Student: What is the target, and where does the binder sit?

Tutor: It is a GntR-family transcriptional regulator from Peptoniphilaceae, possibly just one domain. The binder, a nanobody, sits on a helix near the target's C-terminus and the loops beside it. All structures and binding changes here are computed predictions, with nothing measured in a lab.

Student: These are the sequences, numbered sequentially rather than by an antibody scheme.

Target: MEIFLNDTKDPLYLKIFFAIREKIMLGQLKNNEQLPSVRELSTQLNVSVLTVKKAYDELEKNGLAFTIAGKGSFVKNIGIDSIKENKLLDIQKILEKILEDAESFGITKDDIENIIKYL

Starting nanobody: QVQLVESGGGLVQAGDSLTLSCAASGRTNDIFLMGWFRQHPGKEREFVASIYWLTKKTYYADSVKGRFTISRDDVKNMVYLQMNSLKPEDTAVYYCAAAEGFSGYDVAEDFDYWGQGTQVTVSS

This is the structural model for those sequences.
Amino acid sequence: MEIFLNDTKDPLYLKIFFAIREKIMLGQLKNNEQLPSVRELSTQLNVSVLTVKKAYDELEKNGLAFTIAGKGSFVKNIGIDSIKENKLLDIQKILEKILEDAESFGITKDDIENIIKYL
Amino acid sequence: QVQLVESGGGLVQAGDSLTLSCAASGRTNDIFLMGWFRQHPGKEREFVASIYWLTKKTYYADSVKGRFTISRDDVKNMVYLQMNSLKPEDTAVYYCAAAEGFSGYDVAEDFDYWGQGTQVTVSS
């Protein structure tokens, strides 16, 4: 896998994370495609194994990769549809909390919908 | 946590149509994706169709594109599989499945909950 680290102030592990995420978003890494081993990418980029591991952990936290013990790390299907769905689920959870809090003040769903309508 | 119940399976003739239904109950707030898989006798489960819960974006296996339609009831926690122009090779146990997290649309291992299955038999 060929990636290029930008010249930003971000920690190295985030640079690696952003570079891989960009390849996934551009469709250059497909669902279930195997990522390089942590050692392989560490050697290729001349960075510590720990830095690469941390980047892969960040990919997993963001649902962009998964690990199968003894097999390695793999790209999770992320297409724009999955990312949009995930963000909407986050938004739904926030709205549920808002509606729950509002209920105790007699504020209805219709009241909230009206606020959204005129934003 | 999430319980899935399929219905609508049965015996039909080649060329017929059939609608499968899947009712989701329990803690459904975090459903990300629902789908249908099928298992032919002696084979592993294979992907049929899936739908993202909030966006309703759909995906289909190549073998069913143009013949099958997955949909969701906006008011109920129901997912449907409309199967048109059925063929003998569509004969299988059909399973409803749900995923509660960032998941691939066609990867069985990403689905957390499964129904018991409903038999569809298409005679020639």

The first candidate combines N29Y, F32N, Y52H and L54M. Binder Asn29 makes a backbone hydrogen bond with target Gln92. Binder Phe32, Tyr52 and Leu54 all lie against target Glu85, with Phe32 also touching Ser82 and Asn86, Tyr52 touching Asp81 and Ser82, and Leu54 touching Leu88 and Leu89. Which is predicted to bind more tightly, this or the start?

Tutor: The start, which remains the incumbent. The candidate has no reliable pose, so no single edit can be blamed.

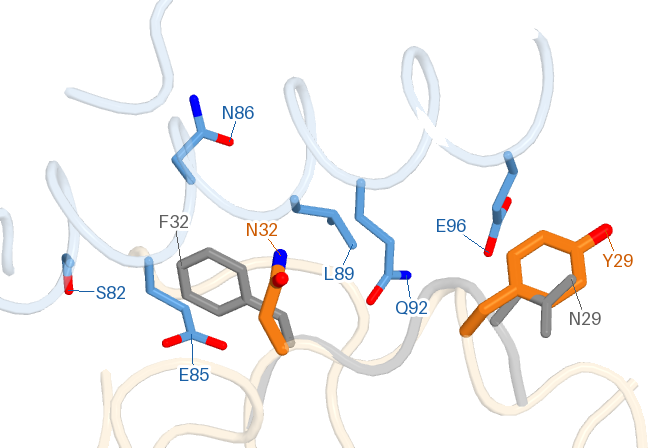
N29Y and F32N overlaid on the starting pose near target Ser82, Glu85, Asn86 and Gln92, with old side chains gray, new ones orange and target residues blue. Here and below, any dashes link polar atoms that lie close in one sampled model; the discussion ignores those that don't recur across predictions.

Student: Take F32T alone, replacing the ring that rests on target Ser82, Glu85 and Asn86. Is it predicted to be affinity-enhancing, affinity-reducing or neutral?

Tutor: Strongly enhancing, and it becomes the incumbent. Thr32 touches only Glu85, but binder Gly101 gains a backbone hydrogen bond with target Asn86, and binder Phe102 trades packing on target Lys76 for Arg21 and Met25. Removing the bulky ring probably lets the CDR3 loop settle against the target.

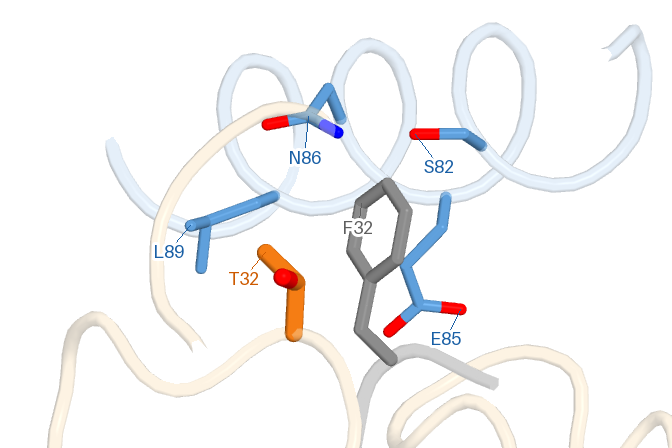
F32T beside target Ser82, Glu85, Asn86 and Leu89.

Student: G101K adds a side chain at the glycine bonded to target Asn86. What does that do to predicted affinity?

Tutor: It reduces it sharply, so the incumbent stays. Lys101 only grazes Asn86, and binder Phe102 loses target Arg21, Met25 and its backbone bond with Asn62. The loop may need glycine's small size or flexibility here.

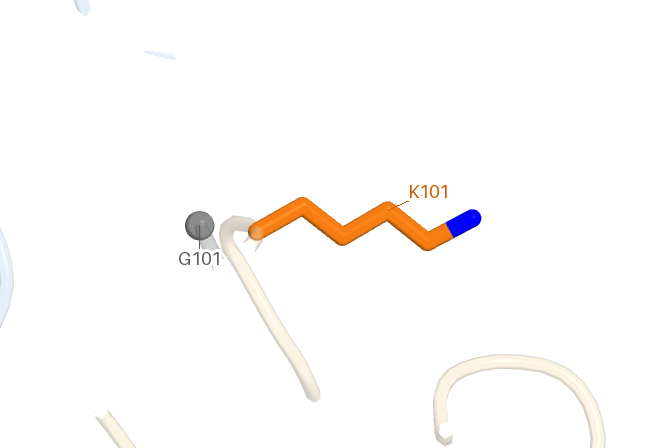
G101K, with the old binder overlaid on the new pose and no target residue near enough to draw.

Student: G104N replaces another binder glycine, one without any lasting target contact. Should I worry about binding?

Tutor: No, predicted binding improves, and the edit is kept. Asn104 hydrogen-bonds to the backbone of target Asn77 and Gly79. A short amide suits exposed loop backbone, and likely gives CDR3 an extra anchor.

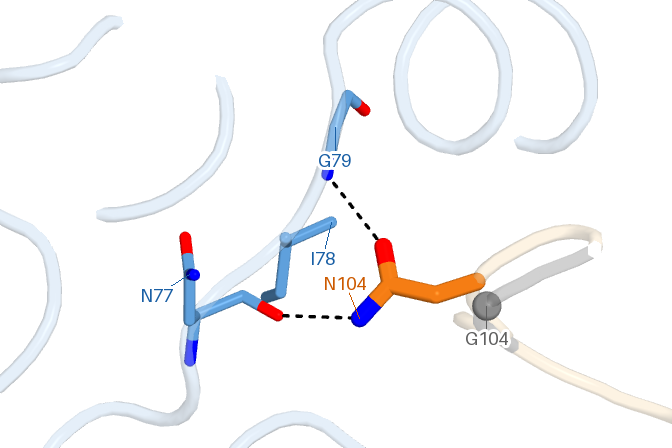
G104N beside target Asn77, Ile78 and Gly79.

Student: Binder Asp106 also has no regular partner on the target. Would I regret ordering D106N?

Tutor: Probably; predicted binding is much worse, so Asp106 stays. Asn106 finds no partner either, yet binder Phe102 loses target Arg21, Met25 and the Asn62 backbone bond. Direct contacts don't explain this; perhaps the aspartate supports the loop's shape.

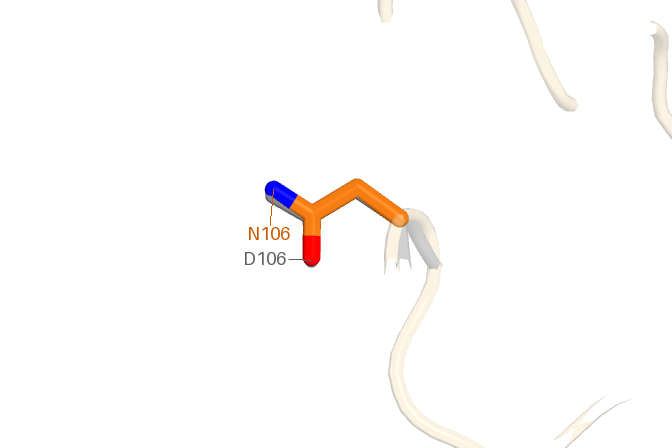
D106N, with the old binder overlaid on the new pose and no target residue within drawing range.

Student: Binder Phe102 nestles among target Arg21, Met25, Leu64, Ile78, Ile83 and Asn86, and bonds backbone to backbone with Asn62. Does F102Y make a weaker binder?

Tutor: Yes, the prediction is weaker, and the incumbent holds. Tyr102 keeps most of those contacts, but packs against Asn62 and no longer Met25. The largely hydrophobic pocket seems a poorer home for a ring carrying a hydroxyl.

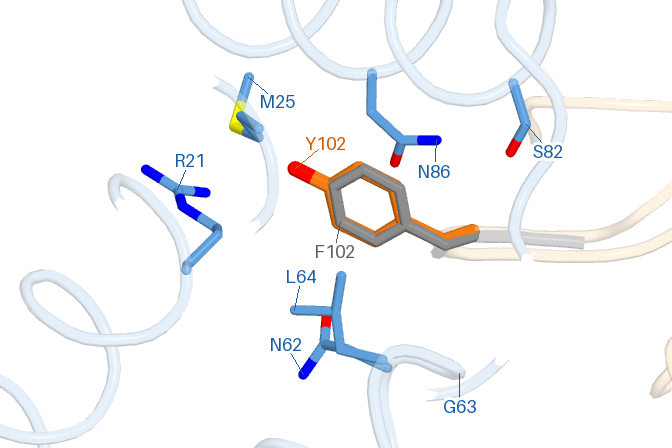
F102Y among target Arg21, Met25, Asn62, Leu64 and Asn86.

Student: Now T32P, Y52H, Y59G and N104D together. Binder Thr32 touches target Glu85, Tyr52 covers Asp81, Ser82 and Glu85, Tyr59 hydrogen-bonds to Asp81, and Asn104 holds the backbone of Asn77 and Gly79. Which is predicted to bind more tightly, candidate or incumbent?

Tutor: The incumbent, by a wide margin. The candidate's placement is too uncertain to read contacts from. It disturbs all three binding loops at once, so the effects can't be separated.

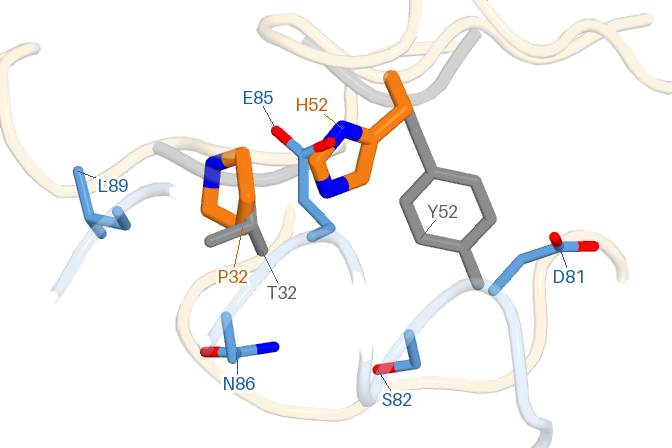
Y52H and T32P overlaid on the earlier pose near target Asp81, Ser82, Glu85 and Asn86.

Student: Next come L33A, T55S, K57I and S103P. Binder Leu33 makes no consistent contact. Thr55 leans on target Lys84 and hydrogen-bonds to Glu85 through both backbone and side chain, Lys57 rests on Asp81, and Ser103 makes a backbone bond with Ser82. How would you classify the predicted effect?

Tutor: Affinity-enhancing, and all four edits carry forward. Ser55 keeps both Glu85 bonds but leaves Lys84, Ile57 still rests on Asp81, Pro103 keeps the Ser82 bond, and Ala33 stays off the target. Binder Leu54 now also reaches target Gln92. Proline may stiffen CDR3, but no edit can take individual credit.

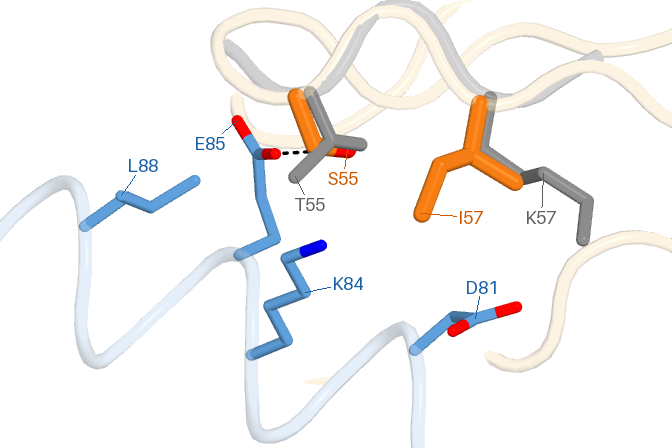
T55S and K57I beside target Asp81, Lys84, Glu85 and Leu88.

Student: S55A removes the hydroxyl that binder Ser55 offers target Glu85. What happens to predicted affinity?

Tutor: It falls steeply, so serine stays. Ala55 keeps the backbone bond and touches target Lys84, but the side-chain bond is gone, as is binder Asn104's bond to target Gly79. The hydroxyl, shared by serine and the original threonine, appears important for holding the carboxylate.

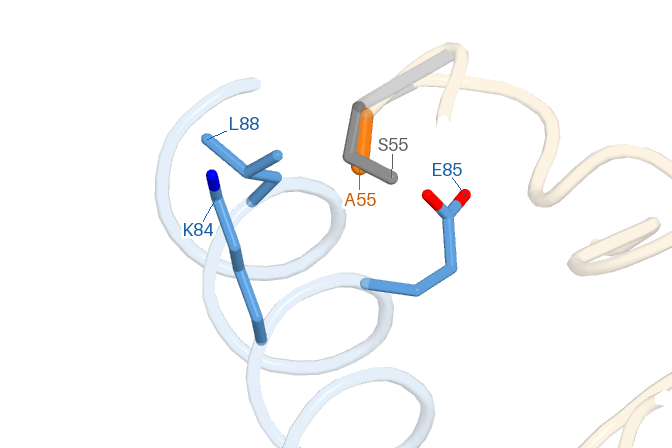
S55A near target Lys84, Glu85 and Leu88, with the old binder overlaid on the new pose.

Student: S55R swaps that same Glu85-bound serine for a long, positive side chain. Could it wreck binding?

Tutor: Yes, binding is predicted to worsen greatly, and the incumbent stands. Arg55 forms salt bridges with target Asp81 and Glu85, but comes close to positive Lys84. Binder Leu54 loses target Gln92, and binder Phe102 loses Arg21 and the Asn62 bond. Bulk and repulsion plausibly outweigh the new pairings at a spot suited to a small hydroxyl.

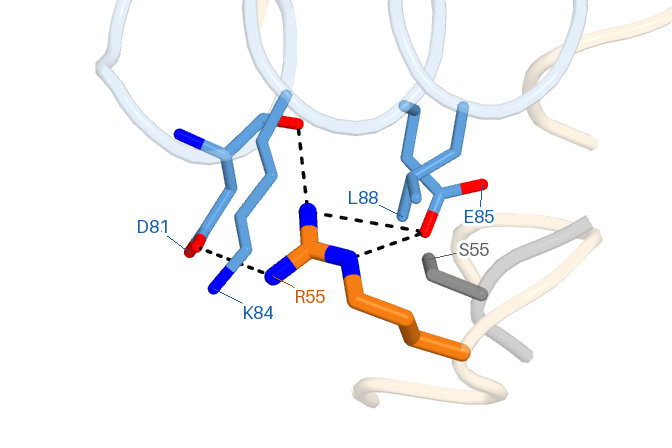
S55R among target Asp81, Lys84, Glu85 and Leu88.

Student: G101A adds only a methyl group where the binder's backbone bonds to target Asn86. Is that an order I'd regret?

Tutor: Probably, as modelled binding drops a long way, and Gly101 is retained. Ala101 hardly reaches Asn86, and binder Phe102 loses its backbone bond with target Asn62. Since lysine disrupts the same bonds, even a minimal side chain seems too much for this part of the loop.

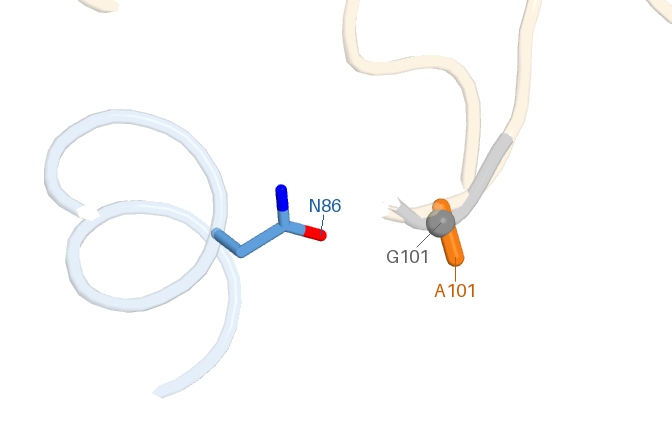
G101A near target Asn86, with the old binder overlaid on the new pose.

Student: Binder Ile57 lies against target Asp81. Is I57D expected to be a weaker binder?

Tutor: Yes, weaker in the prediction, so Ile57 stays. Asp57 leaves Asp81 and forms a salt bridge with target Lys84. Binder Phe102 gains a backbone bond with target Gly79 but loses Arg21, Ile83 and the Asn62 bond. A negative charge near Asp81 may shift the binder, costing more than the bridge returns.

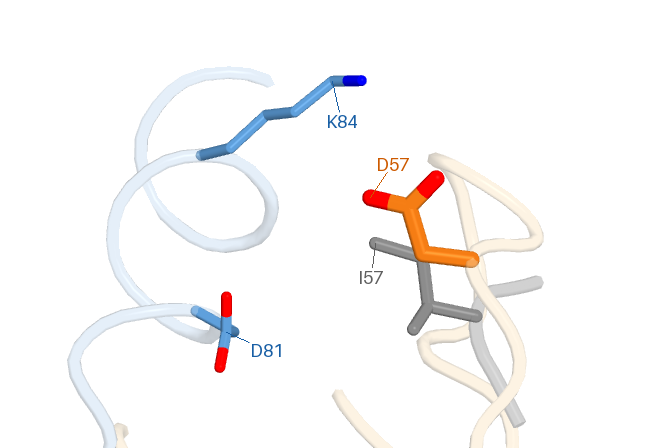
I57D beside target Asp81 and Lys84.

Student: F102H puts a smaller, polar ring in place of the binder phenylalanine, which fills the pocket around target Met25, Leu64 and Ile83 and now also has a backbone bond with Ser82. Which version should bind more tightly?

Tutor: The incumbent is predicted to, by far. His102 hydrogen-bonds to target Asn86 and touches Asn62, Gly63 and Ile78, but gives up Arg21, Met25, Leu64, Ile83 and both backbone bonds. One polar bond apparently cannot replace that hydrophobic burial.

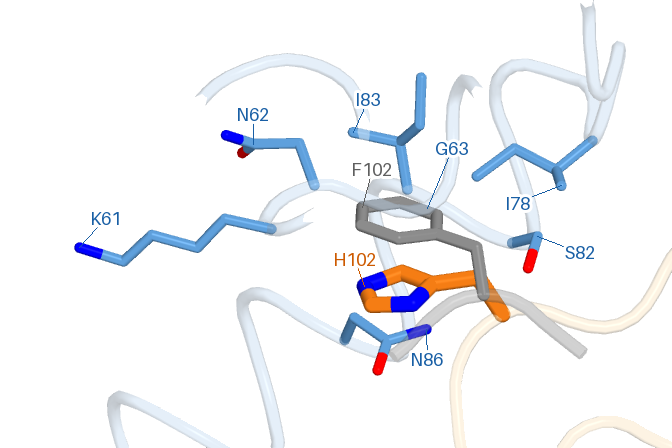
F102H among target Asn62, Gly63, Ile78, Ile83 and Asn86.

Student: F102I offers the same target pocket a branched hydrophobic side chain instead of binder Phe102's ring. Is the prediction enhancing, reducing or neutral?

Tutor: Strongly reducing, so the incumbent is unchanged. Ile102 sits outside the pocket, against target Ser82, Glu85 and Asn86, while binder Thr32, Gly101 and Pro103 lose their contacts. Alongside tyrosine and histidine, this suggests the pocket needs a ring's reach and flat shape as well as a nonpolar surface.

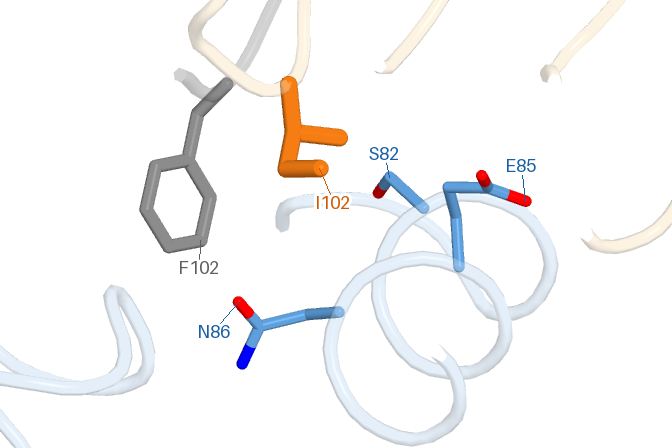
F102I near target Ser82, Glu85 and Asn86, with the old binder overlaid on the new pose.

Student: Binder Tyr52 spans target Asp81, Ser82 and Glu85. What does Y52K do to predicted affinity?

Tutor: It lowers it greatly, and Tyr52 stays. No dependable pose emerges, so any reason is tentative, but a positive charge near two acids seems no substitute for the ring's broad packing. Both candidates containing Y52H also lack a clear pose, though other edits confound them.

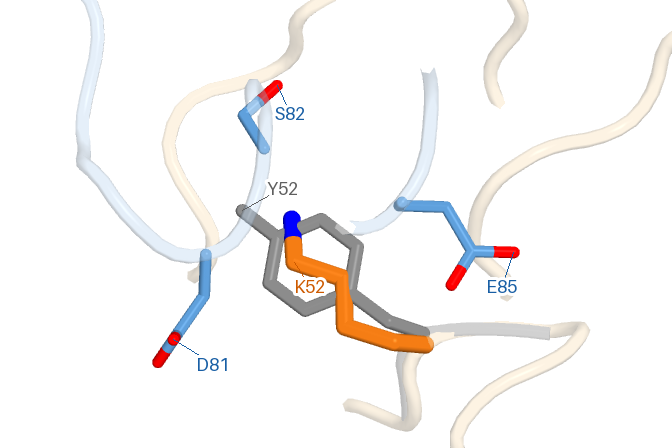
Y52K overlaid on the earlier pose near target Asp81, Ser82 and Glu85.

Student: Which design is best overall?

Tutor: The one carrying F32T, L33A, T55S, K57I, S103P and G104N. It is predicted to bind far better than the start, with a confidently modelled interface.

Final nanobody: QVQLVESGGGLVQAGDSLTLSCAASGRTNDITAMGWFRQHPGKEREFVASIYWLSKITYYADSVKGRFTISRDDVKNMVYLQMNSLKPEDTAVYYCAAAEGFPNYDVAEDFDYWGQGTQVTVSS

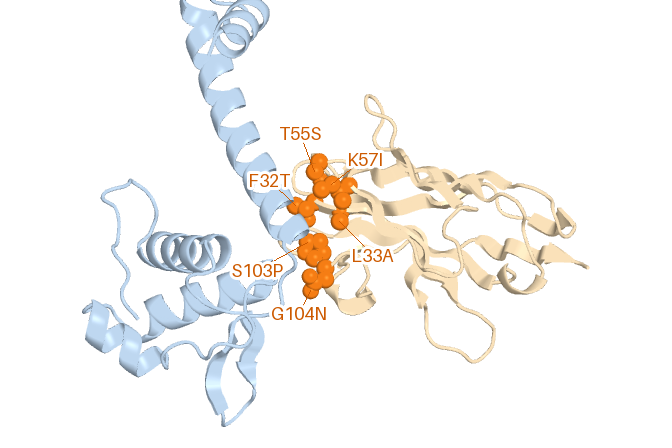
The final complex, with the target pale blue, the binder pale orange and side chains that differ from the start as orange spheres.

Student: So what does this target want from a binder?

Tutor: The predictions favor two anchors. One is binder Phe102, a nonpolar aromatic ring in the pocket of target Arg21, Met25, Leu64, Ile78 and Ile83. It is supported by glycine at 101, asparagine at 104 for the target's loop backbone, aspartate at 106 and a compact threonine at 32.

The other is CDR2's grip on target Glu85, with backbone bonds from binder Trp53, Leu54 and Ser55, a small hydroxyl side chain at 55, and Tyr52's ring across the helix. Binder Leu54 covers target Leu88 and Leu89, while binder Ile57 and Tyr59 meet target Asp81. Binder Asp30 and Asp110 pair with target Lys93 and Lys76, though neither is tested by an edit.

The predictions argue against a bulky ring at 32, a side chain at 101, polar or branched replacements at 102, and neutralizing 106. They also disfavor lysine at 52, alanine or arginine at 55 and aspartate at 57: here, a new salt bridge does not appear to repay unsettling Phe102.